User: The target is a response regulator from Burkholderiales: MTALMPTVLLFEPHFVLRRTVAAAARQLGIAEVHEAATLHAADKLARLQRYDLVIIALDGAAVADIDAFAKRCNASRVIGLQAPGSSVHCAAVSDTLHKPLKVKSLLGYLKARHVAVMSDSAEAGPG

The starting binder is a nanobody: QVQLVESGGGLVQPGRSLRLSCAASGYSSDYFVEAWYRQAPGKQRELVASIFPSGRTKYADSVKGRFTISRDNGKNTVYLQMNSLKPEDTAVYYCNVITDDYWGQGTQVTVSS

Folding the sequences together gives this model.
């Protein structure tokens, strides 16, 4: 693990979906992924450290609970995962990806957000 | 599936030390954030220490400088070294994989004259 690797909090109750992308991201060295199966776990982790990216399965809990968590988690960026055929709206989540989360999609997203963060003498990008 | 077994609790005098162990089976512990929690009588369970996949650690303010969490990847075991124990440390101690998927059964630590 390198000191420059971005930190990602992944809230996804579905074991296989969560573990597959987290394991691939670790194997490829693109992010340090911390896994949460419940919003309670996600909240515990977000209180322990600030994350570069928080990814929230939008079908993983009640929308009101997800919205409250996203507002308080104080991450650099918060994105949602939409289940197939779902269009859950969460005001505190400004961008979404579709399940299953693919590691290449994550990598492309992190590279774009890394460049924006590295220009921190200017205002950070949205959301 | 995954099982966590705590050991190492007991009755000790103030100022003494104990080392708790949490042996994991059914997964590799170096992929998860793992933690020790404790619950004193009549109180809510509280986080004591956590260890991240990177090896980074975090501690509750009440135990900083006295307790050390560590992991032995070869034994798939997480430890809590507890030094300079105080009566306030009396509790049942639980290990947990913070995903909230897995908990141990708990081990009693009693610090008393």
């Amino acid at each position: 693990m390198t000191a420059l690797m971005p930190t990602v909090l992944l809230f996804e109750p579905h074991f296989v979906l969560r573990r597959t992308v987290a394991a691939a991201a670790r194997q490829l060295g693109i992010a340090e992924v911390h896994e949460a199966a419940t919003l309670h776990a996600a909240d515990k982790l977000a209180r322990l450290q600030r994350y570069d990216l928080v990814i929230i399965a939008l079908d993983g809990a009640a929308v009101a609970d997800i919205d409250a968590f996203a507002k308080r988690c104080n991450a650099s960026r918060v994105i949602g995962l939409q289940a197939p055929g779902s269009s859950v709206h969460c005001a505190a989540v400004s961008d979404t990806l579709h399940k299953p989360l693919k590691v290449k999609s994550l990598l492309g997203y992190l590279k774009a957000r890394h460049v924006a963060v590295m220009s921190d003498s200017a205002e950070a990008g949205p959301g | 599936q995954v099982q966590l077994v705590e050991s190492g609790g007991g009755l000790v005098q103030p100022g003494r030390s104990l080392r708790l162990s949490c042996a994991a089976s059914g997964y590799s512990s170096d992929y998860f954030v793992e933690a020790w929690y404790r619950q004193a009588p009549g109180k809510q369970r509280e986080l004591v220490a956590s260890i991240f996949p990177s090896g980074r650690t975090k501690y509750a303010d009440s135990v900083k400088g006295r307790f050390t969490i560590s992991r032995d990847n070869g034994k798939n075991t997480v430890y809590l070294q507890m030094n300079s124990l105080k009566p306030e440390d009396t509790a049942v101690y639980y290990c947990n994989v913070i995903t909230d998927d897995y908990w141990g059964q708990g081990t009693q630590v009693t610090v008393s004259s």

How does it sit?

Model: All structures and outcomes here are computed, not measured. Numbering runs sequentially along each chain, without an antibody scheme.

The binder's CDR1 loop rests against target Arg19, Arg26, His34 and Leu45. CDR2 covers target His34 and Leu48 and hydrogen-bonds to Glu32 and Gln49. CDR3 lies against target Glu35, Lys44 and Leu45 and pairs backbones with Ala37. Each candidate is built on and compared with the best design so far, the reference.

User: Is tyrosine in place of binder Val33 bad news for binding?

Model: Yes, the prediction is far worse. Valine nestles against target His34 and Leu45, whereas the tyrosine candidate cannot be placed reliably. The ring probably lacks room.

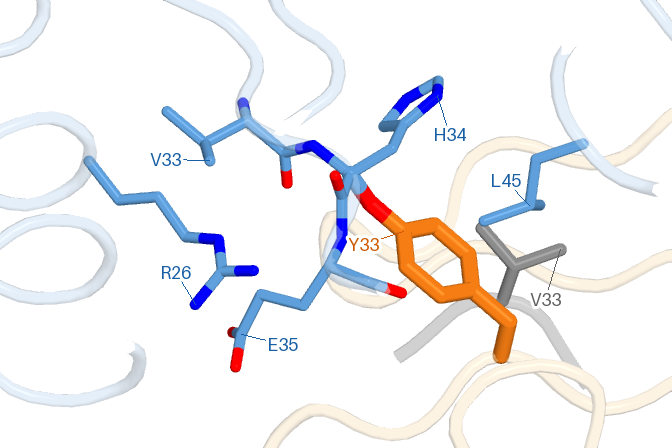
Tyrosine (orange) in place of binder Val33 (gray), with target residues including His34 and Leu45 in blue. Here and below, any dashes link polar atoms that lie close in one sampled model; the text follows the consensus of the predictions, so the two can differ.

User: What happens with asparagine in place of binder Asp101?

Model: Predicted binding weakens. The aspartate has no consistent target contact, and its neutral counterpart leaves the pose uncertain, so contacts don't explain the loss.

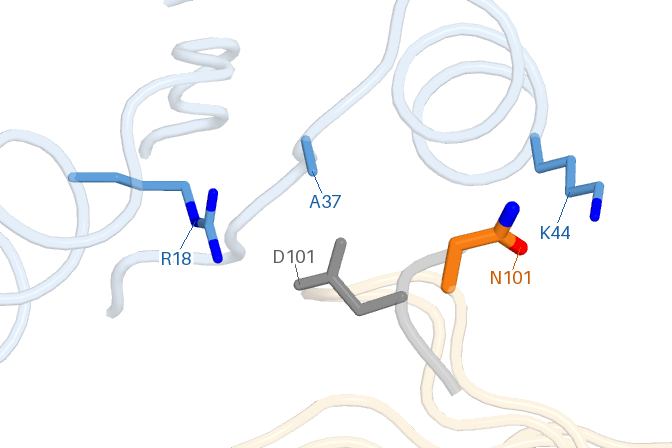
Asparagine in place of binder Asp101, overlaid on the reference pose, with target Arg18, Ala37 and Lys44.

User: Tighter or looser with tryptophan in place of binder Lys58?

Model: Looser, as modelled. Lysine hydrogen-bonds to the backbone of target Leu48, which a rigid ring may struggle to do. No dependable pose emerges to check this.

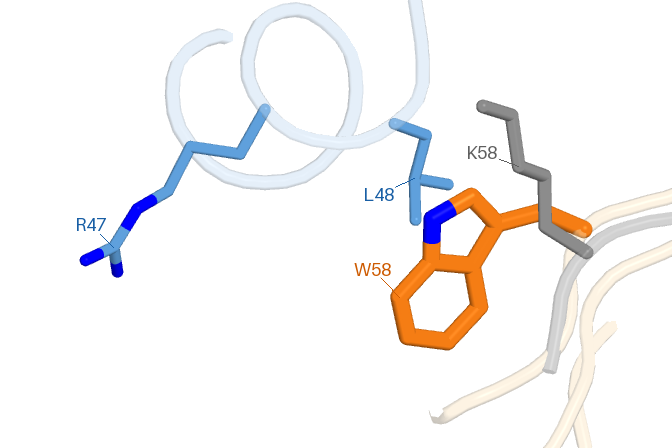
Tryptophan in place of binder Lys58, with target Arg47 and Leu48.

User: Is leucine in place of binder Arg56 bad news?

Model: Yes, binding is predicted to weaken. Arginine hydrogen-bonds to target Gln49, while the shorter, nonpolar leucine cannot and finds no lasting contact.

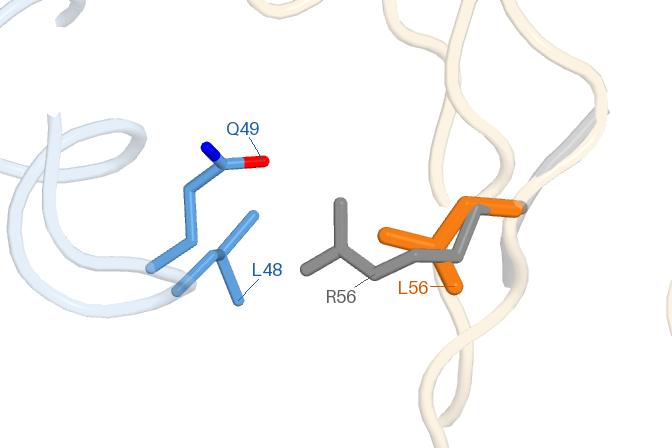
Leucine in place of binder Arg56, with target Leu48 and Gln49.

User: What does methionine in place of binder Glu34 do?

Model: Nothing really; predicted binding is roughly unchanged. Neither side chain consistently reaches the target, and glutamate stays.

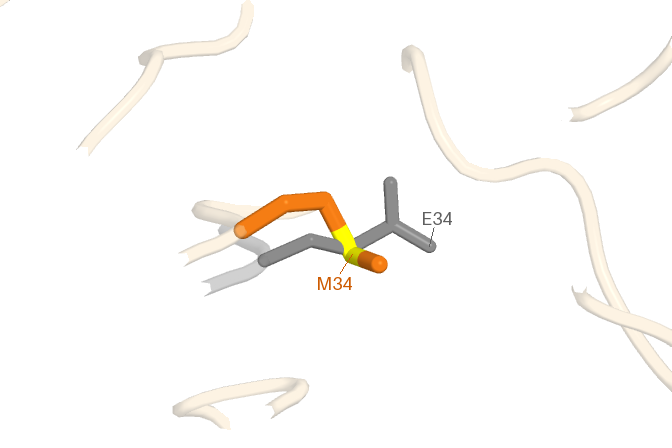
Methionine in place of binder Glu34, with no target residue near enough to draw.

User: Tighter or looser with phenylalanine in place of binder Tyr31, glycine in place of Ser54 and lysine in place of Thr99?

Model: Looser, by prediction. In the reference, Tyr31 contacts target Arg26, Ser54 hydrogen-bonds to target Glu32, and Thr99 meets target Glu35 and Ala37. The candidate's placement is doubtful, and no single change can be blamed.

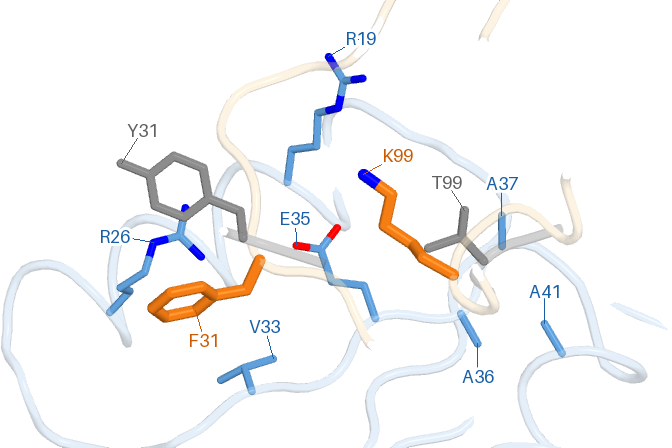
Lysine and phenylalanine in place of binder Thr99 and Tyr31, with target Arg26, Glu35 and Ala37.

User: Is glycine in place of binder Asp101 bad news?

Model: Yes, expected binding is weaker, with an uncertain pose. Asparagine and glycine both remove a negative charge, so that charge may matter even without a stable contact.

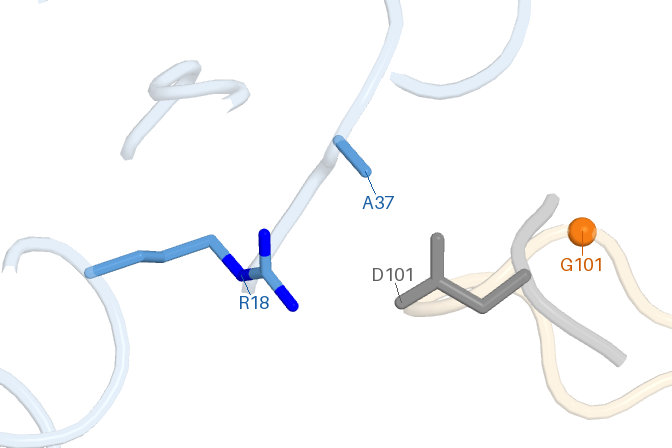
Glycine in place of binder Asp101, overlaid on the reference pose, with target Arg18 and Ala37.

User: What happens if we go with asparagine in place of binder Ser50?

Model: Predicted binding improves. Serine only grazes target Leu48, while the longer asparagine settles against it, perhaps filling a gap. Binder Arg56 also gains a salt bridge to target Glu32. This becomes the reference.

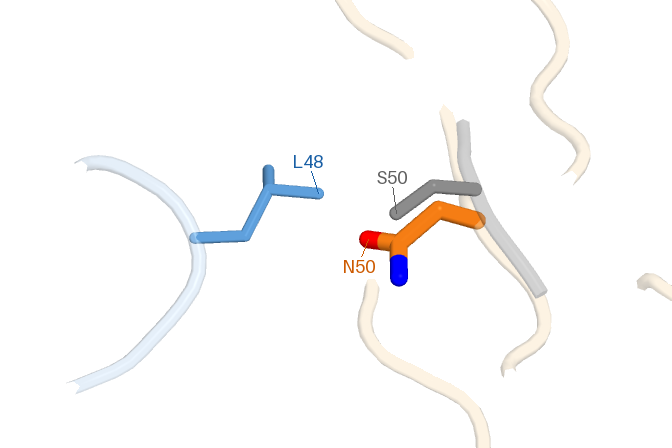
Asparagine in place of binder Ser50, with target Leu48.

User: Tighter or looser with arginine in place of binder Val33?

Model: Far looser in the prediction, with no trustworthy pose. Together with the tyrosine result, this suggests the space by target His34 and Leu45 suits something compact and nonpolar.

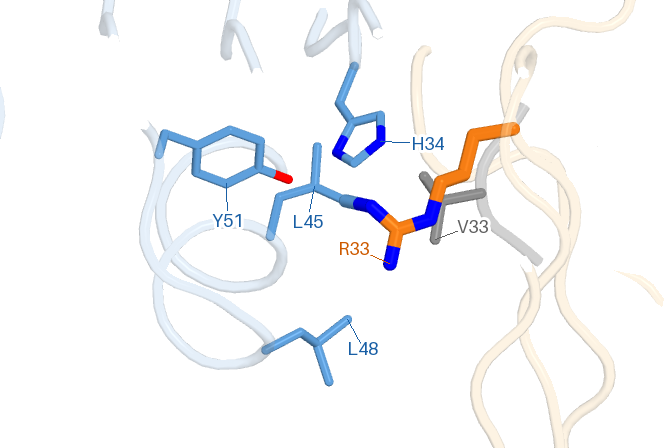
Arginine in place of binder Val33, with target His34, Leu45 and Leu48.

User: Is it bad news to put isoleucine in place of binder Phe52, glutamine in place of Arg56 and asparagine in place of Asp100?

Model: Yes, predicted binding is much weaker. In the reference, Phe52 covers target His34, Leu48 and Gln49, while Arg56 and Asp100 form salt bridges to target Glu32 and Arg18 respectively. Losing those charges may hurt, but the new pose is unresolved and the effects cannot be separated.

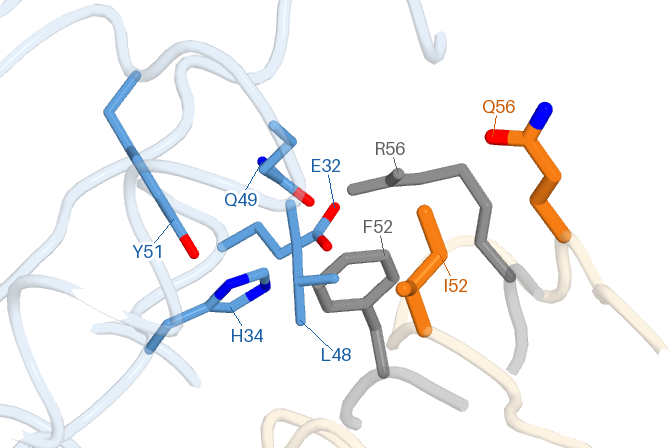
Isoleucine and glutamine in place of binder Phe52 and Arg56, with target Glu32, His34, Leu48 and Gln49.

User: What happens with tryptophan in place of binder Phe32, tyrosine in place of Arg56 and glycine in place of Asp101?

Model: Modelled binding gets far weaker, with no reliable placement. Phe32 only brushes target Arg19 in this reference, but Arg56 pairs with target Glu32, and Asp101 now pairs with target Lys44. Removing those salt bridges plausibly contributes, though the bulkier ring may too.

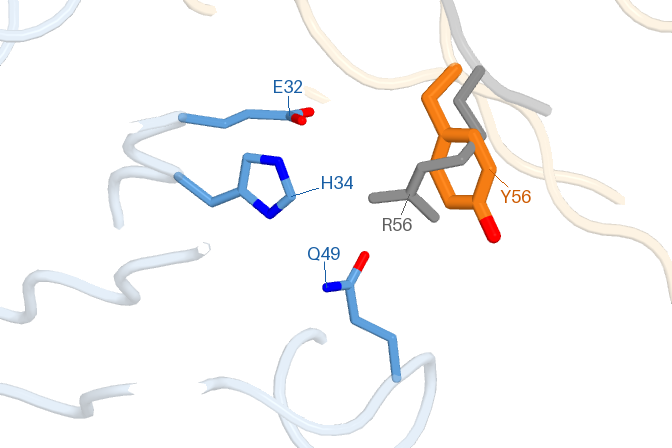
Tyrosine in place of binder Arg56, with target Glu32, His34 and Gln49.

User: Tighter or looser with valine in place of binder Thr99?

Model: Tighter, as computed. Valine gives up threonine's hydrogen bond to the backbone of target Glu35 but still leans on that residue, keeps the backbone bond to Ala37 and adds contact with Ala36. A methyl seems to suit this strand better than a hydroxyl. Binder Phe32 also reaches target Glu35, while binder Asp101 loses its salt bridge. Valine joins the reference.

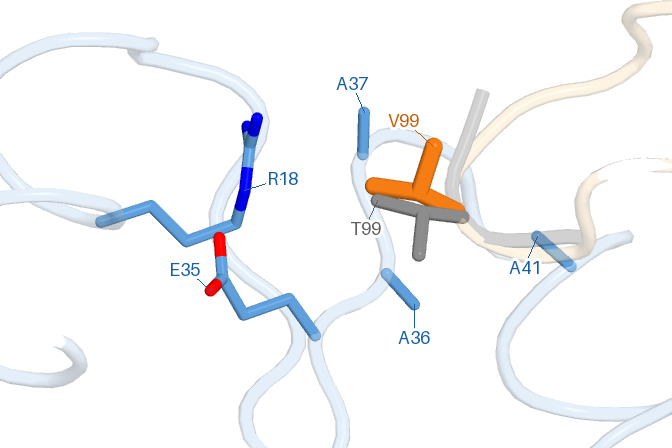
Valine in place of binder Thr99, with target Glu35, Ala36 and Ala37.

User: Is serine in place of binder Phe32 bad news?

Model: No, the prediction is neither good nor bad. The ring's contacts with target Arg19 and Glu35 vanish, and target Lys44 loses touch with binder Ile98 but regains its bridge to binder Asp101, perhaps compensating. Phenylalanine stays.

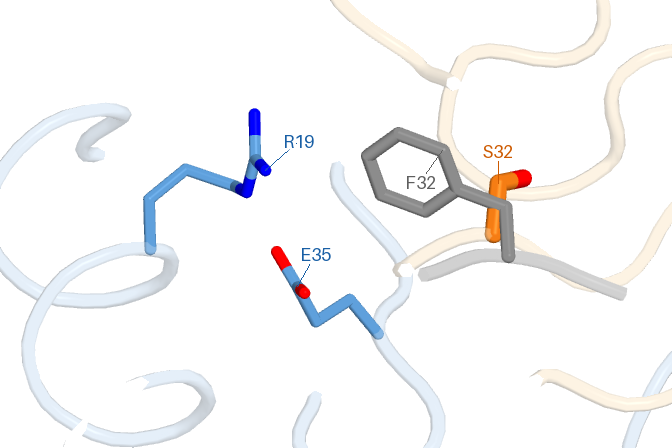
Serine in place of binder Phe32, with target Arg19 and Glu35.

User: What does valine in place of binder Pro53 do?

Model: Predicted binding falls sharply. Both residues lie against target His34, so contacts don't explain it. Proline's ring restricts the backbone and may hold CDR2 in shape.

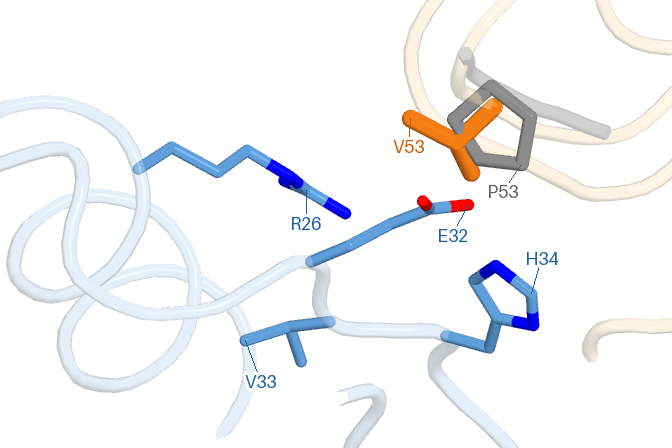
Valine in place of binder Pro53, with target Glu32 and His34.

User: Tighter or looser with glycine in place of binder Val99?

Model: Looser is the prediction. The backbone bond to target Ala37 survives, but packing against Glu35 and Ala36 disappears, suggesting the side chain matters. Binder Asn96 and Ile98 also lose contact with target Lys44 and Ala41 respectively, although binder Asp100 gains a salt bridge to target Arg18.

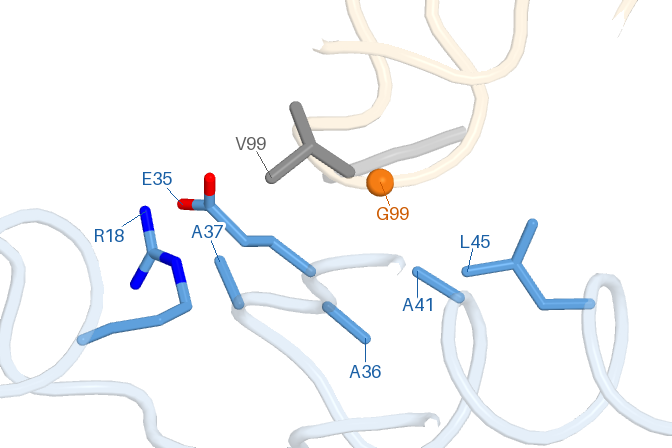
Glycine in place of binder Val99, with target Glu35, Ala36 and Ala37.

User: Is tyrosine in place of binder Phe32 bad news?

Model: No, it's good news for predicted binding. Either ring rests on target Arg19 and Glu35, so the hydroxyl's role is unclear. Binder Asp101 recovers its bridge to target Lys44, while binder Tyr31 stops packing against target Arg26. Serine also restores that bridge, so the gain may need ring and bridge together. Tyrosine is carried forward.

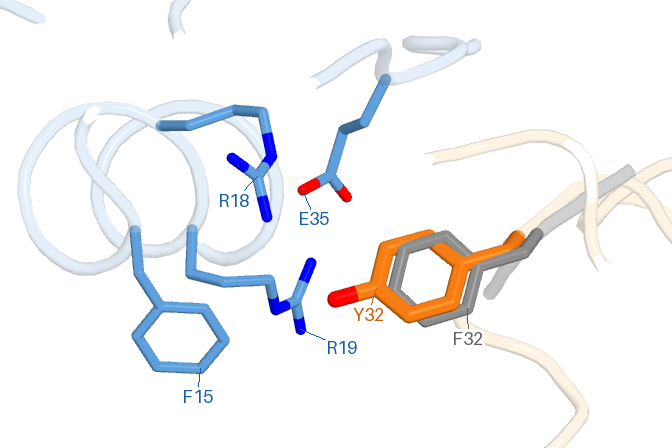
Tyrosine in place of binder Phe32, with target Phe15, Arg18, Arg19 and Glu35.

User: What happens with valine in place of binder Ser29, serine in place of Asp30 and glutamate in place of Asp100?

Model: Binding is expected to improve. Binder position 29 has no regular contact either way. Position 30 loses its salt bridge to target Arg26 but keeps its backbone hydrogen bond there. At 100, aspartate merely skims target Ala37, Thr38 and Ala41, whereas the longer glutamate rests against Ala37. That reach may help, but no change is isolated. All three enter the reference.

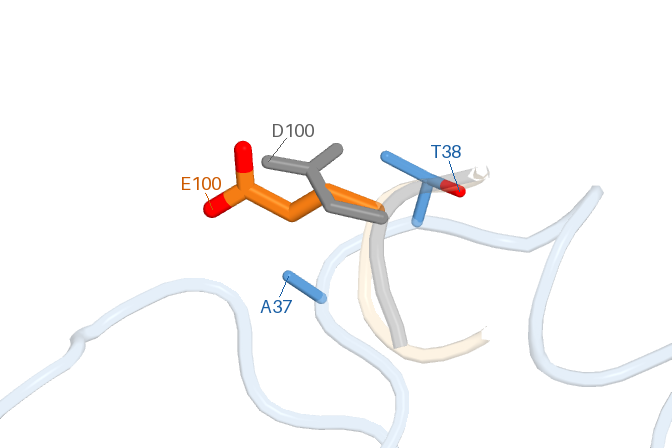
Glutamate in place of binder Asp100, with target Ala37 and Thr38.

User: Tighter or looser with valine in place of binder Ile98?

Model: Neither, really, by prediction. The shorter valine keeps contact with target Leu45 and loses Ala41, apparently at little cost. Isoleucine stays.

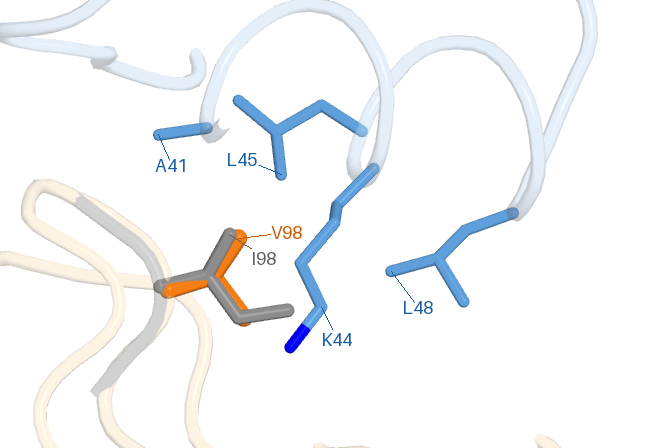
Valine in place of binder Ile98, with target Ala41 and Leu45.

User: Is glutamine in place of binder Phe52 bad news?

Model: No, computed binding is about the same. Phenylalanine covers target His34 and Leu48; glutamine still lies against His34 and hydrogen-bonds to it and Gln49. Those bonds may offset losses nearby: binder Asn50 no longer presses against target Leu48, and target Glu32 loses its packing with binder Ser54 and its bridge to binder Arg56. The reference stands.

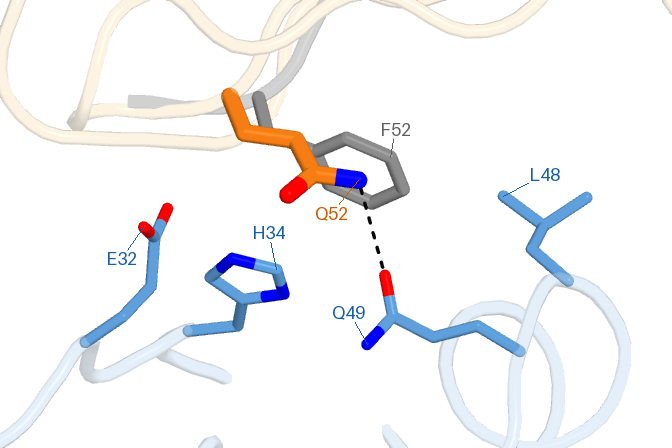
Glutamine in place of binder Phe52, with target Glu32, His34, Leu48 and Gln49.

User: Which design is best overall?

Model: The binder carrying Val29, Ser30, Tyr32, Asn50, Val99 and Glu100 has a confidently modelled interface and is predicted to bind far better than the start: QVQLVESGGGLVQPGRSLRLSCAASGYSVSYYVEAWYRQAPGKQRELVANIFPSGRTKYADSVKGRFTISRDNGKNTVYLQMNSLKPEDTAVYYCNVIVEDYWGQGTQVTVSS

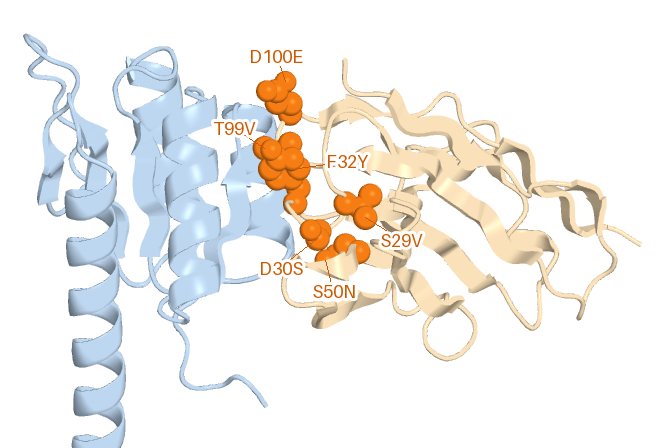
The final complex, with the target pale blue, the binder pale orange and changed side chains as orange spheres.

User: What does this target want from a binder?

Model: The predictions favor close packing over target His34, Leu45 and Leu48, supplied by the binder's compact Val33, rigid Pro53 and Asn50. Binder position 52 accepts phenylalanine or glutamine, and 98 isoleucine or valine. Along target Glu35 to Ala37, they favor backbone pairing plus a small, branched, nonpolar side chain at binder 99, with tyrosine at binder 32 against target Arg19 and Glu35.

Around that patch, they favor polar partners: binder Arg56 for target Glu32 and Gln49, binder Lys58 for the backbone of target Leu48, and binder Asp101 for target His40 and Lys44. In the binder, they argue against bulk at 33, tryptophan at 58, glycine at 99, trading Pro53 for valine, and removing the charge at 56 or 101.